# A minibinder against a bacterial DUF2267 domain protein

The target was a DUF2267 domain-containing protein from bacteria, possibly one domain of a longer chain.

Target sequence: MTTTGLDIFDATLQKTVPWVNELGEELGWEDKHQVLQGLRATLHALLDRFTVEEAAHLEAQLPILLGGFYYENWRPAARPTKDRTKEEFLNHIRHYFSNINADIDAESLVRAVFKIMA

The binder was a 73-residue minibinder, built from helices.

Starting binder sequence: MSRKERIKEKLKEKYSDEETEEIMNLLEEKRKKYEKDSRKALLVMYLEKLISDFDIDFAEDIGFEEYLKKLDQ

In silico complex, binder last:
Amino acid sequence: MTTTGLDIFDATLQKTVPWVNELGEELGWEDKHQVLQGLRATLHALLDRFTVEEAAHLEAQLPILLGGFYYENWRPAARPTKDRTKEEFLNHIRHYFSNINADIDAESLVRAVFKIMA
Amino acid sequence: MSRKERIKEKLKEKYSDEETEEIMNLLEEKRKKYEKDSRKALLVMYLEKLISDFDIDFAEDIGFEEYLKKLDQ
């Protein structure tokens, strides 16, 4: 049963909530706001490495709400990112996440996001 | 050098030529199926991007071999 009366809103919520819940369970994080921000940070770091056209096609595979969150902080002049080391990649995630909690393990976050996609 | 060739080059740092070809075929097969399982399609594309842009060691730190086994199922 829908909670908004608009099927498209209810559908994107139904698709998005499992991403957040599964990621939170994988990380052991109780704060769903923190989980959502970790998910957003990781998706930014991954998608920002693709061309604009490639990122648009990949974003279309996400639930609509998550795709919208990607574009909320989208900075086209700063992409594609071309870092070549693991630590540089993880620092992009730390940067996006630093507004909320600077004490995260970025590698574990990335691993958890990949794991919920498997 | 193409992304496909870069991925092959990185895989050969750890895998035999035969294993590398098997991995490449598996990834290509699963990419063709991505529209029917959006999460697995994203997984394949992101794994390939990490291998291409970085190295196999980083991909392994993220769990590449584990995900290959799951995709092969």
């Amino acid at each position: 049963m829908t909670t908004t009366g608009l099927d498209i809103f209810d559908a994107t919520l139904q698709k998005t909530v499992p991403w957040v819940n599964e990621l939170g369970e994988e990380l052991g994080w109780e704060d769903k706001h923190q989980v959502l921000q970790g998910l957003r940070a990781t998706l930014h770091a991954l998608l920002d490495r693709f061309t604009v056209e490639e990122a648009a096609h990949l974003e279309a595979q996400l639930p609509i709400l998550l795709g919208g969150f990607y574009y909320e902080n989208w900075r086209p002049a700063a992409r594609p990112t071309k870092d070549r080391t693991k630590e540089e990649f993880l620092n992009h995630i730390r940067h996006y996440f630093s507004n909320i909690n600077a004490d995260i393990d970025a590698e574990s976050l990335v691993r958890a996001v990949f794991k919920i996609m498997a | 050098m193409s992304r496909k060739e870069r991925i092959k080059e990185k895989l050969k740092e750890k895998y035999s030529d035969e294993e590398t070809e098997e991995i490449m075929n598996l990834l290509e097969e699963k990419r063709k199926k991505y529209e029917k399982d959006s999460r697995k399609a994203l997984l394949v594309m992101y794994l390939e991007k990490l291998i291409s842009d970085f190295d196999i060691d980083f991909a392994e730190d993220i769990g590449f071999e584990e995900y290959l086994k799951k995709l092969d199922q």

The binding site lay mostly on the target's helices. Its greasy part included L43, L46, L47, F50, F114 and M117, with W19 and L58 to one side and F89 to another. Charged residues sat among them: E22, E54 and E107 were acidic; R49, K86, R111 and K115 were basic. The binder met this surface mainly with its third helix, residues 38 to 54, while its fourth and fifth helices added contacts near K86, R111 and K115.

Both the structures and the effects described here were computed, by judging predicted interfaces; nothing was measured. Each variant was compared with the baseline, the best design so far.

1. The first mutation was A to S at position 41, in helix 3, where the binder's alanine had no lasting contact with the target. Following A41S, the complex with the target was predicted to be about equally stable, and the baseline stayed. S41 formed an H-bond with the target's Q61. Nearby, K49 gained a salt bridge with the target's E54 while R3 lost its own, so the gains and losses may have roughly cancelled.

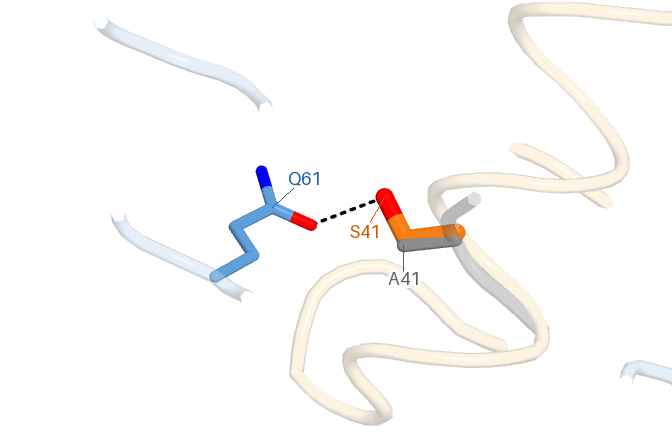
A41S in close-up, with the old side chain gray, the new one orange and the target's Q61 blue. Throughout, dashed lines are the polar contacts of just the one model drawn; only those that persist from model to model count as bonds in the text.

2. The next mutation was R to Y at position 39, in helix 3. The binder's R39 lay against the target's W19 and M117, formed a salt bridge with E22 and H-bonded to the backbone of I116. Status of R39Y: predicted affinity diminished greatly versus the baseline, which stayed. The variant's complex was not predicted reliably, so its new contacts can't be read. A likely reason is that tyrosine has no positive charge to offer E22.

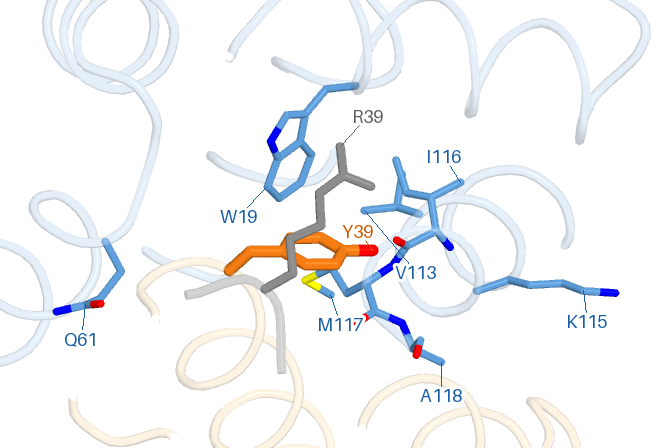
R39Y laid onto the earlier design's pose, near the target's W19, I116 and M117.

3. This variant paired F to T at position 54, at the end of helix 3, with F to R at position 58, in helix 4. F54 touched the target's R49, D83, R84, T85 and F89; F58 touched K86 and F89. Variant F54T/F58R -> a large predicted loss of affinity, so the baseline stayed. Again the placement was too uncertain to show new contacts. Replacing two aromatic rings with polar side chains probably cost greasy contact, though the two effects can't be separated.

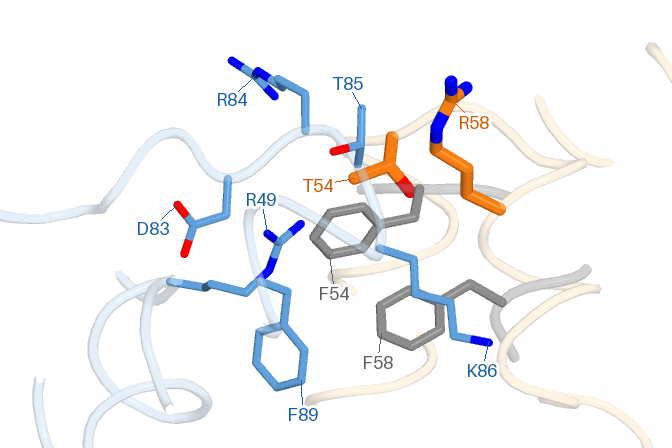
F54T and F58R, with the target's R49, D83, R84, T85, K86 and F89.

4. Here L became Q at position 43, in helix 3, and D became G at position 61, in helix 4. L43 sat against the target's F114, M117 and A118. D61 formed a salt bridge with K86, and its backbone H-bonded to R111, although E107, also negative, was close. What L43Q and D61G did together, basically, was reduce predicted binding severely; the baseline stayed. No dependable new contacts emerged. The pair removed a greasy side chain and a charge partner, and either loss could have contributed.

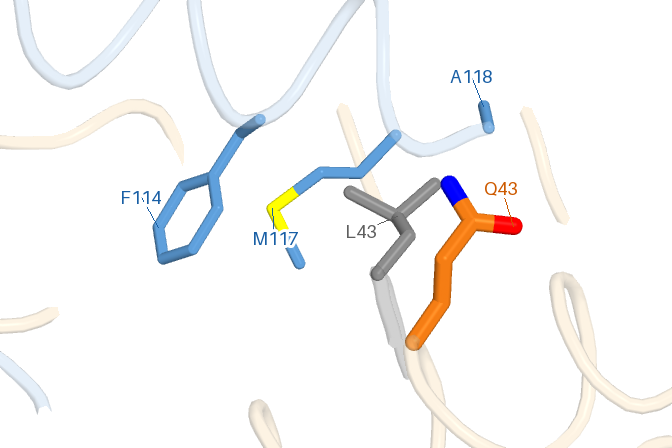
L43Q, with the target's F114, M117 and A118.

5. Two similar swaps came next: V to I at position 44, in helix 3, and I to L at position 62, in helix 4. V44 had no lasting contact with the target, whereas I62 rested on V110 and F114. Following V44I and I62L, the complex was predicted to be more stable, and this variant became the baseline. I44 still made no steady contact. L62 kept both of its partners and also reached R111, while K70 and L71 gained contact with A118. Leucine's different shape may have suited the spot, but the mutations came together and the credit can't be divided.

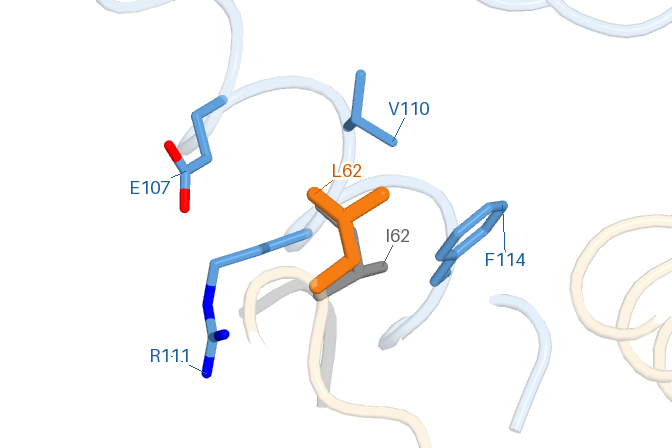
I62L, with the target's E107, V110, R111 and F114.

6. Position 46, in the middle of helix 3, went from Y to F. Y46 lay against the target's L46, L47, F50, F114 and M117. Status of Y46F: predicted affinity improved over the baseline, and the variant replaced it. F46 touched the same five residues. The tyrosine's hydroxyl had shown no H-bond to the target, so the likely benefit was removing a polar group from greasy surroundings.

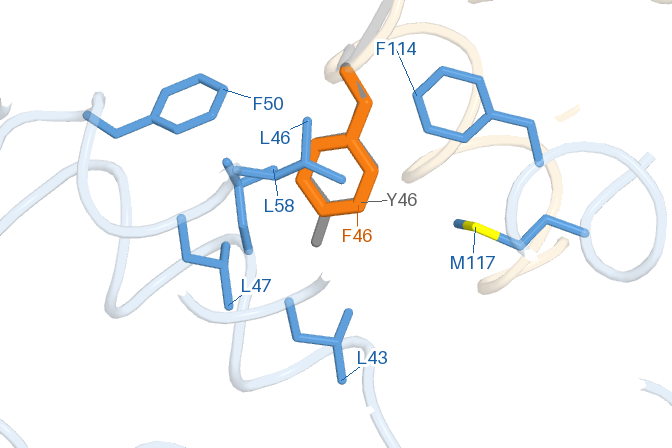
Y46F, with the target's L46, L47, F50, F114 and M117.

7. R became H at position 39, and E became R at position 60, in helix 4. R39 still held W19, M117, E22 and the backbone of I116; E60 made no steady contact with the target. Variant R39H/E60R -> a predicted loss of affinity, and the baseline stayed. H39 kept only W19, R60 still touched nothing steadily, and K40 lost its H-bond to the backbone of A118. Histidine is shorter than arginine and usually uncharged, which probably explains the missing salt bridge with E22.

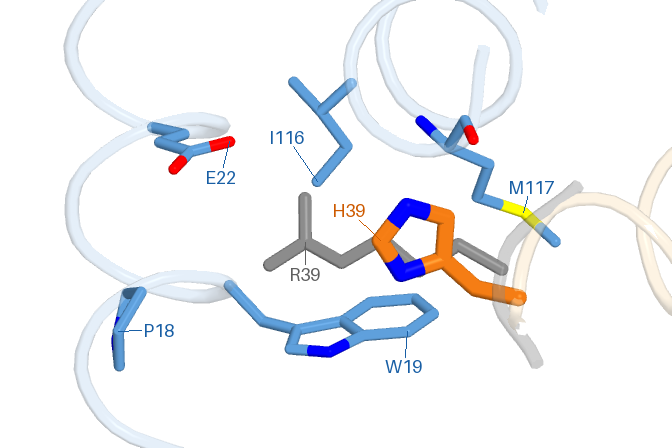
R39H, with the target's W19, E22, I116 and M117.

8. This variant combined K to A at position 40 with L to I at position 42, both in helix 3. K40 touched A118 and H-bonded to its backbone; L42 touched the target's L58, Q61, L62 and M117. What K40A and L42I did, basically, was leave predicted binding about as it was, so the baseline stayed. A40 made only a faint contact with M117, and I42 kept all its partners but L58. K70 gained an H-bond to the backbone of K115, which may have offset some of the loss.

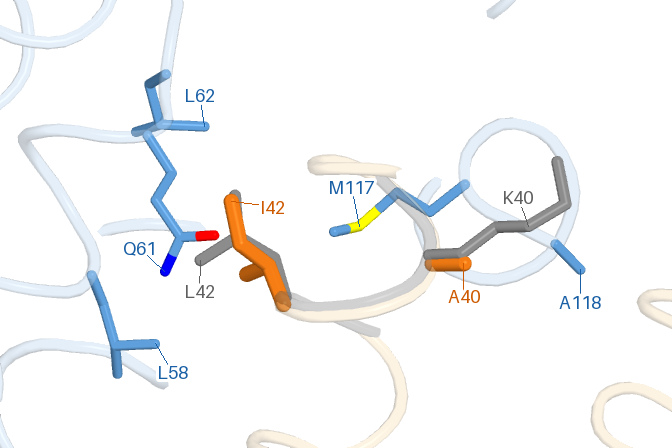
K40A and L42I, with the target's L58, Q61, L62, M117 and A118.

9. Position 43 changed again, this time from L to Y. L43 touched the target's F114, M117 and A118. Following L43Y, the complex was predicted to be less stable, and the baseline stayed. Y43 touched the same three residues, but the binder's Y67 lost contacts with R111, F114 and K115. Tyrosine's extra bulk may have disturbed the local fit.

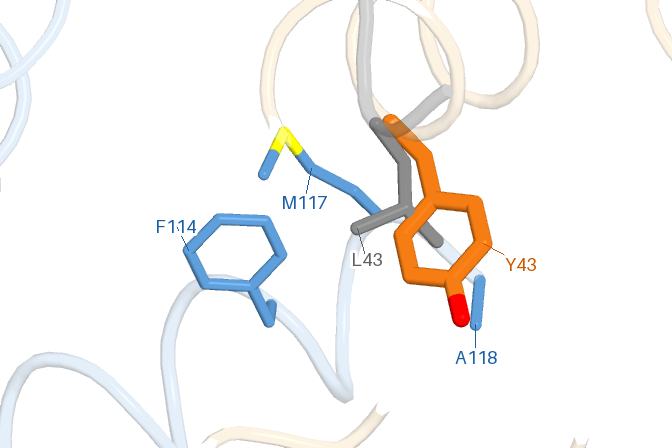
L43Y, with the target's F114, M117 and A118.

10. Two greasy residues of helix 3 became glutamines: F to Q at position 46 and L to Q at position 50. F46 touched the target's L46, L47, F50, F114 and M117; L50 touched L46, F89 and F114. Status of F46Q with L50Q: predicted affinity diminished greatly versus the baseline, which stayed. Q46 kept L46 and F50 and H-bonded to the backbone of L46, while Q50 made only weak contacts. Polar amides probably fitted this greasy surface poorly, though the pair doesn't show which mutation hurt more.

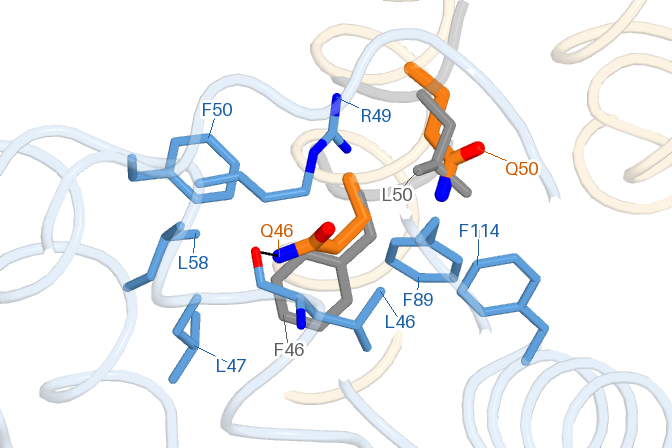
F46Q and L50Q, with the target's L46, L47, F50, F89 and F114.

11. L became F at position 50 and F became Y at position 54. L50 had the contacts just described; F54 touched R49, D83, R84, T85 and F89. Variant L50F/F54Y -> a large predicted loss of affinity, so the baseline stayed. Yet F50 kept its three partners, and Y54 kept contact with all five of its own, adding H-bonds to R49 and D83. The contacts don't explain the result.

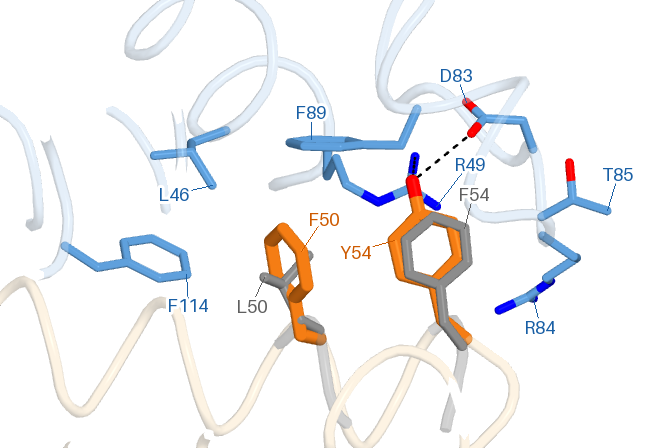
L50F and F54Y, with the target's L46, R49, D83, F89 and F114.

12. R to Y at position 39 returned, now with F to W at position 58. R39 had its usual contacts with W19, E22, I116 and M117, and F58 touched K86 and F89. What R39Y and F58W did, basically, was reduce predicted binding severely; the baseline stayed. W58 kept both partners. Y39 touched W19, with an H-bond, and P63, but lost E22, I116 and M117. The missing charge pair with E22 is again a plausible cause, although F58W may have contributed.

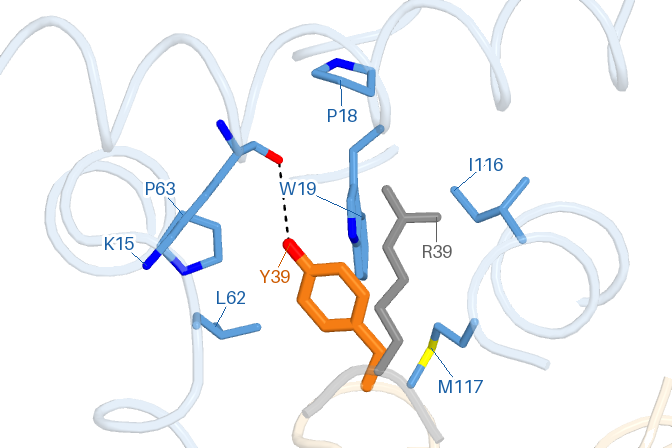
R39Y, with the target's W19, P63, I116 and M117.

13. This variant joined R to K at position 39 with F to Y at position 58, each starting from the same contacts as before. Following R39K and F58Y, the complex was predicted to be less stable, and the baseline stayed. K39 kept W19, M117 and the salt bridge with E22, but not the H-bond to the backbone of I116. Y58 kept K86 and F89. The lost H-bond may have mattered, but the mutations can't be separated.

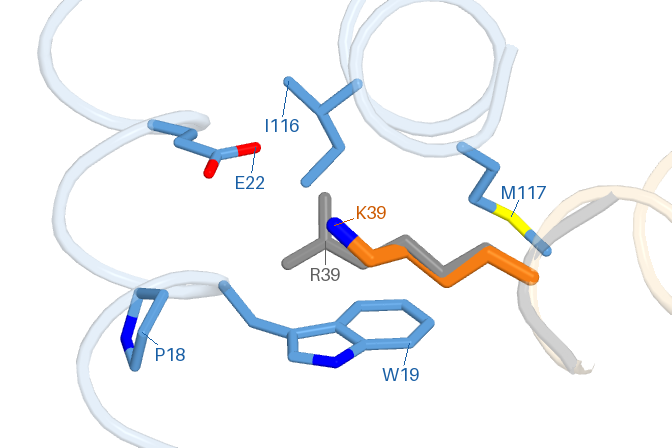
R39K, with the target's W19, E22, I116 and M117.

14. F became N at position 54, on its own. F54 touched the target's R49, D83, R84, T85 and F89. Status of F54N: predicted affinity diminished versus the baseline, which stayed. N54 touched only R84, and the neighboring L50 lost L46 and F89. Asparagine is smaller and polar, so it probably couldn't replace the ring's broad contact.

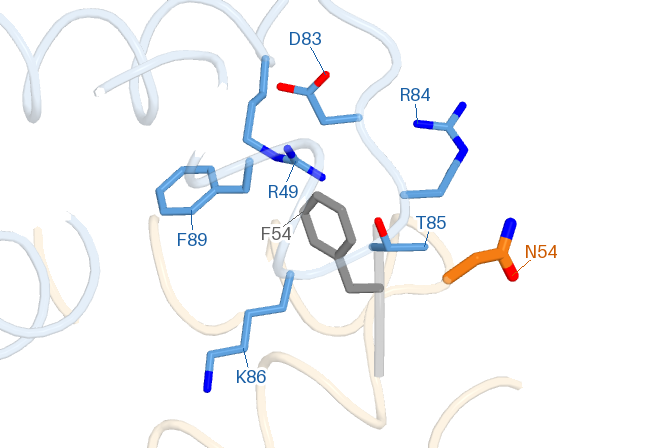
F54N, with the target's R49, D83, R84, T85 and F89.

15. K became E at position 32, in helix 2, where the lysine had no steady contact with the target. Variant K32E -> approximate parity in predicted affinity, so the baseline stayed. E32 made no steady contact either. Distance from the target probably explains why even a reversed charge mattered little.

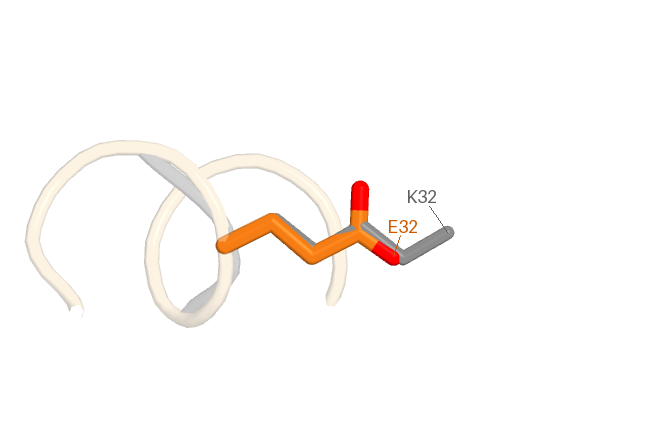
K32E, a position with no target residue close enough to be drawn.

16. K to E at position 32 was combined with Y to V at position 67, in helix 5. K32 was still clear of the target; Y67 touched F114, K115 and A118 and H-bonded to the backbones of R111 and K115. What K32E and Y67V did together, basically, was boost predicted binding, and this variant became the baseline. V67 kept only F114, but E66 gained a salt bridge with K115, and K70 an H-bond to that residue's backbone. Since K32E alone had changed little, Y67V probably brought most of the gain, perhaps because a smaller side chain left room for its neighbors.

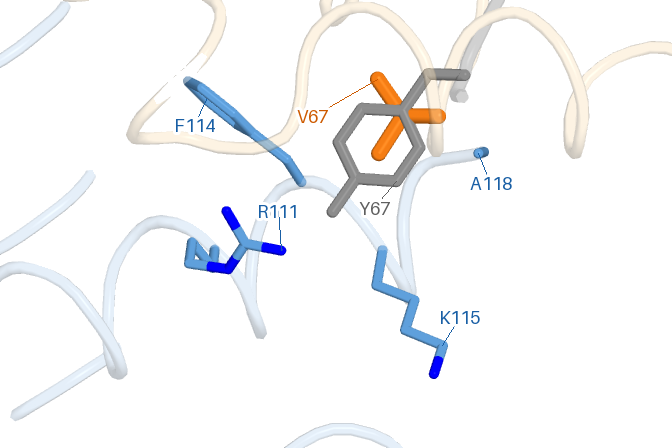
Y67V, with the target's R111, F114, K115 and A118.

17. F to N at position 54 returned, alongside L to F at position 62. F54 had its five usual partners, and L62 touched E107, V110 and F114. Following F54N and L62F, the complex was predicted to be far less stable, and the baseline stayed. N54 H-bonded to R49 and to the backbone of D83, while F62 kept its partners and added K86, F89 and L90. Those H-bonds probably didn't make up for the lost ring at 54; whether L62F also hurt is unclear.

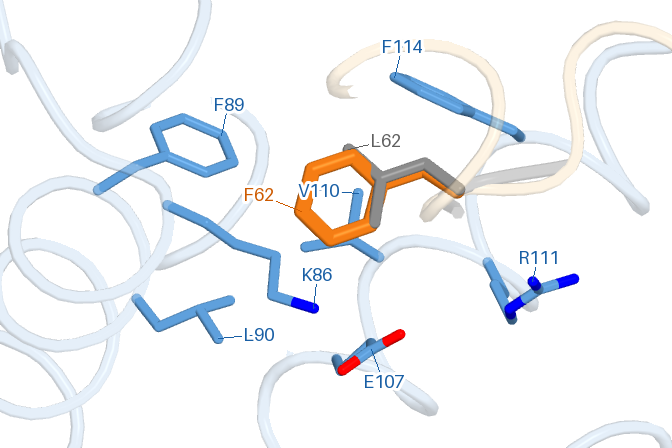
L62F, with the target's K86, F89, L90, E107, V110 and F114.

The best design overall was therefore the variant with K32E and Y67V, which also carried V44I, Y46F and I62L. It was predicted to bind far better than the starting design.

Final binder sequence: MSRKERIKEKLKEKYSDEETEEIMNLLEEKREKYEKDSRKALLIMFLEKLISDFDIDFAEDLGFEEVLKKLDQ

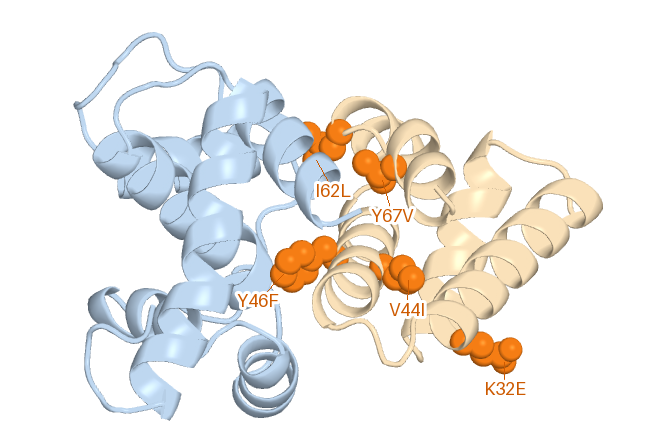
The whole final complex, with the target pale blue, the binder pale orange and the side chains that differ from the start shown as orange spheres.

**What this target wants from a binder**

The predictions favor a greasy third helix with charged residues placed to match the target. Positions 43, 46 and 50 face the target's L46, F114 and M117 region, where leucine, phenylalanine and leucine respectively did best; glutamine appeared only in variants predicted to be much worse. Size matters too, since tyrosine at 43 was predicted to weaken binding.

Position 39 favors arginine, which pairs with E22 and reaches the backbone of I116. Tyrosine lost heavily, alone and in combination; histidine and lysine also lost, though each came with a second mutation. Position 54 favors phenylalanine: asparagine alone was worse, and threonine and tyrosine fared badly in pairs. Phenylalanine at 58 and aspartate at 61, beside K86, look worth keeping, but were never tested alone.

Leucine at 62 and valine at 67 belong to the best design, as does E66, which pairs with R111 and K115. Positions 32 and 41 tolerated change, as did 40 and 42 when mutated together. What to avoid, on these predictions, is putting polar side chains against the greasy surface, giving up the positive charge near E22, or assuming that more contacts mean tighter binding.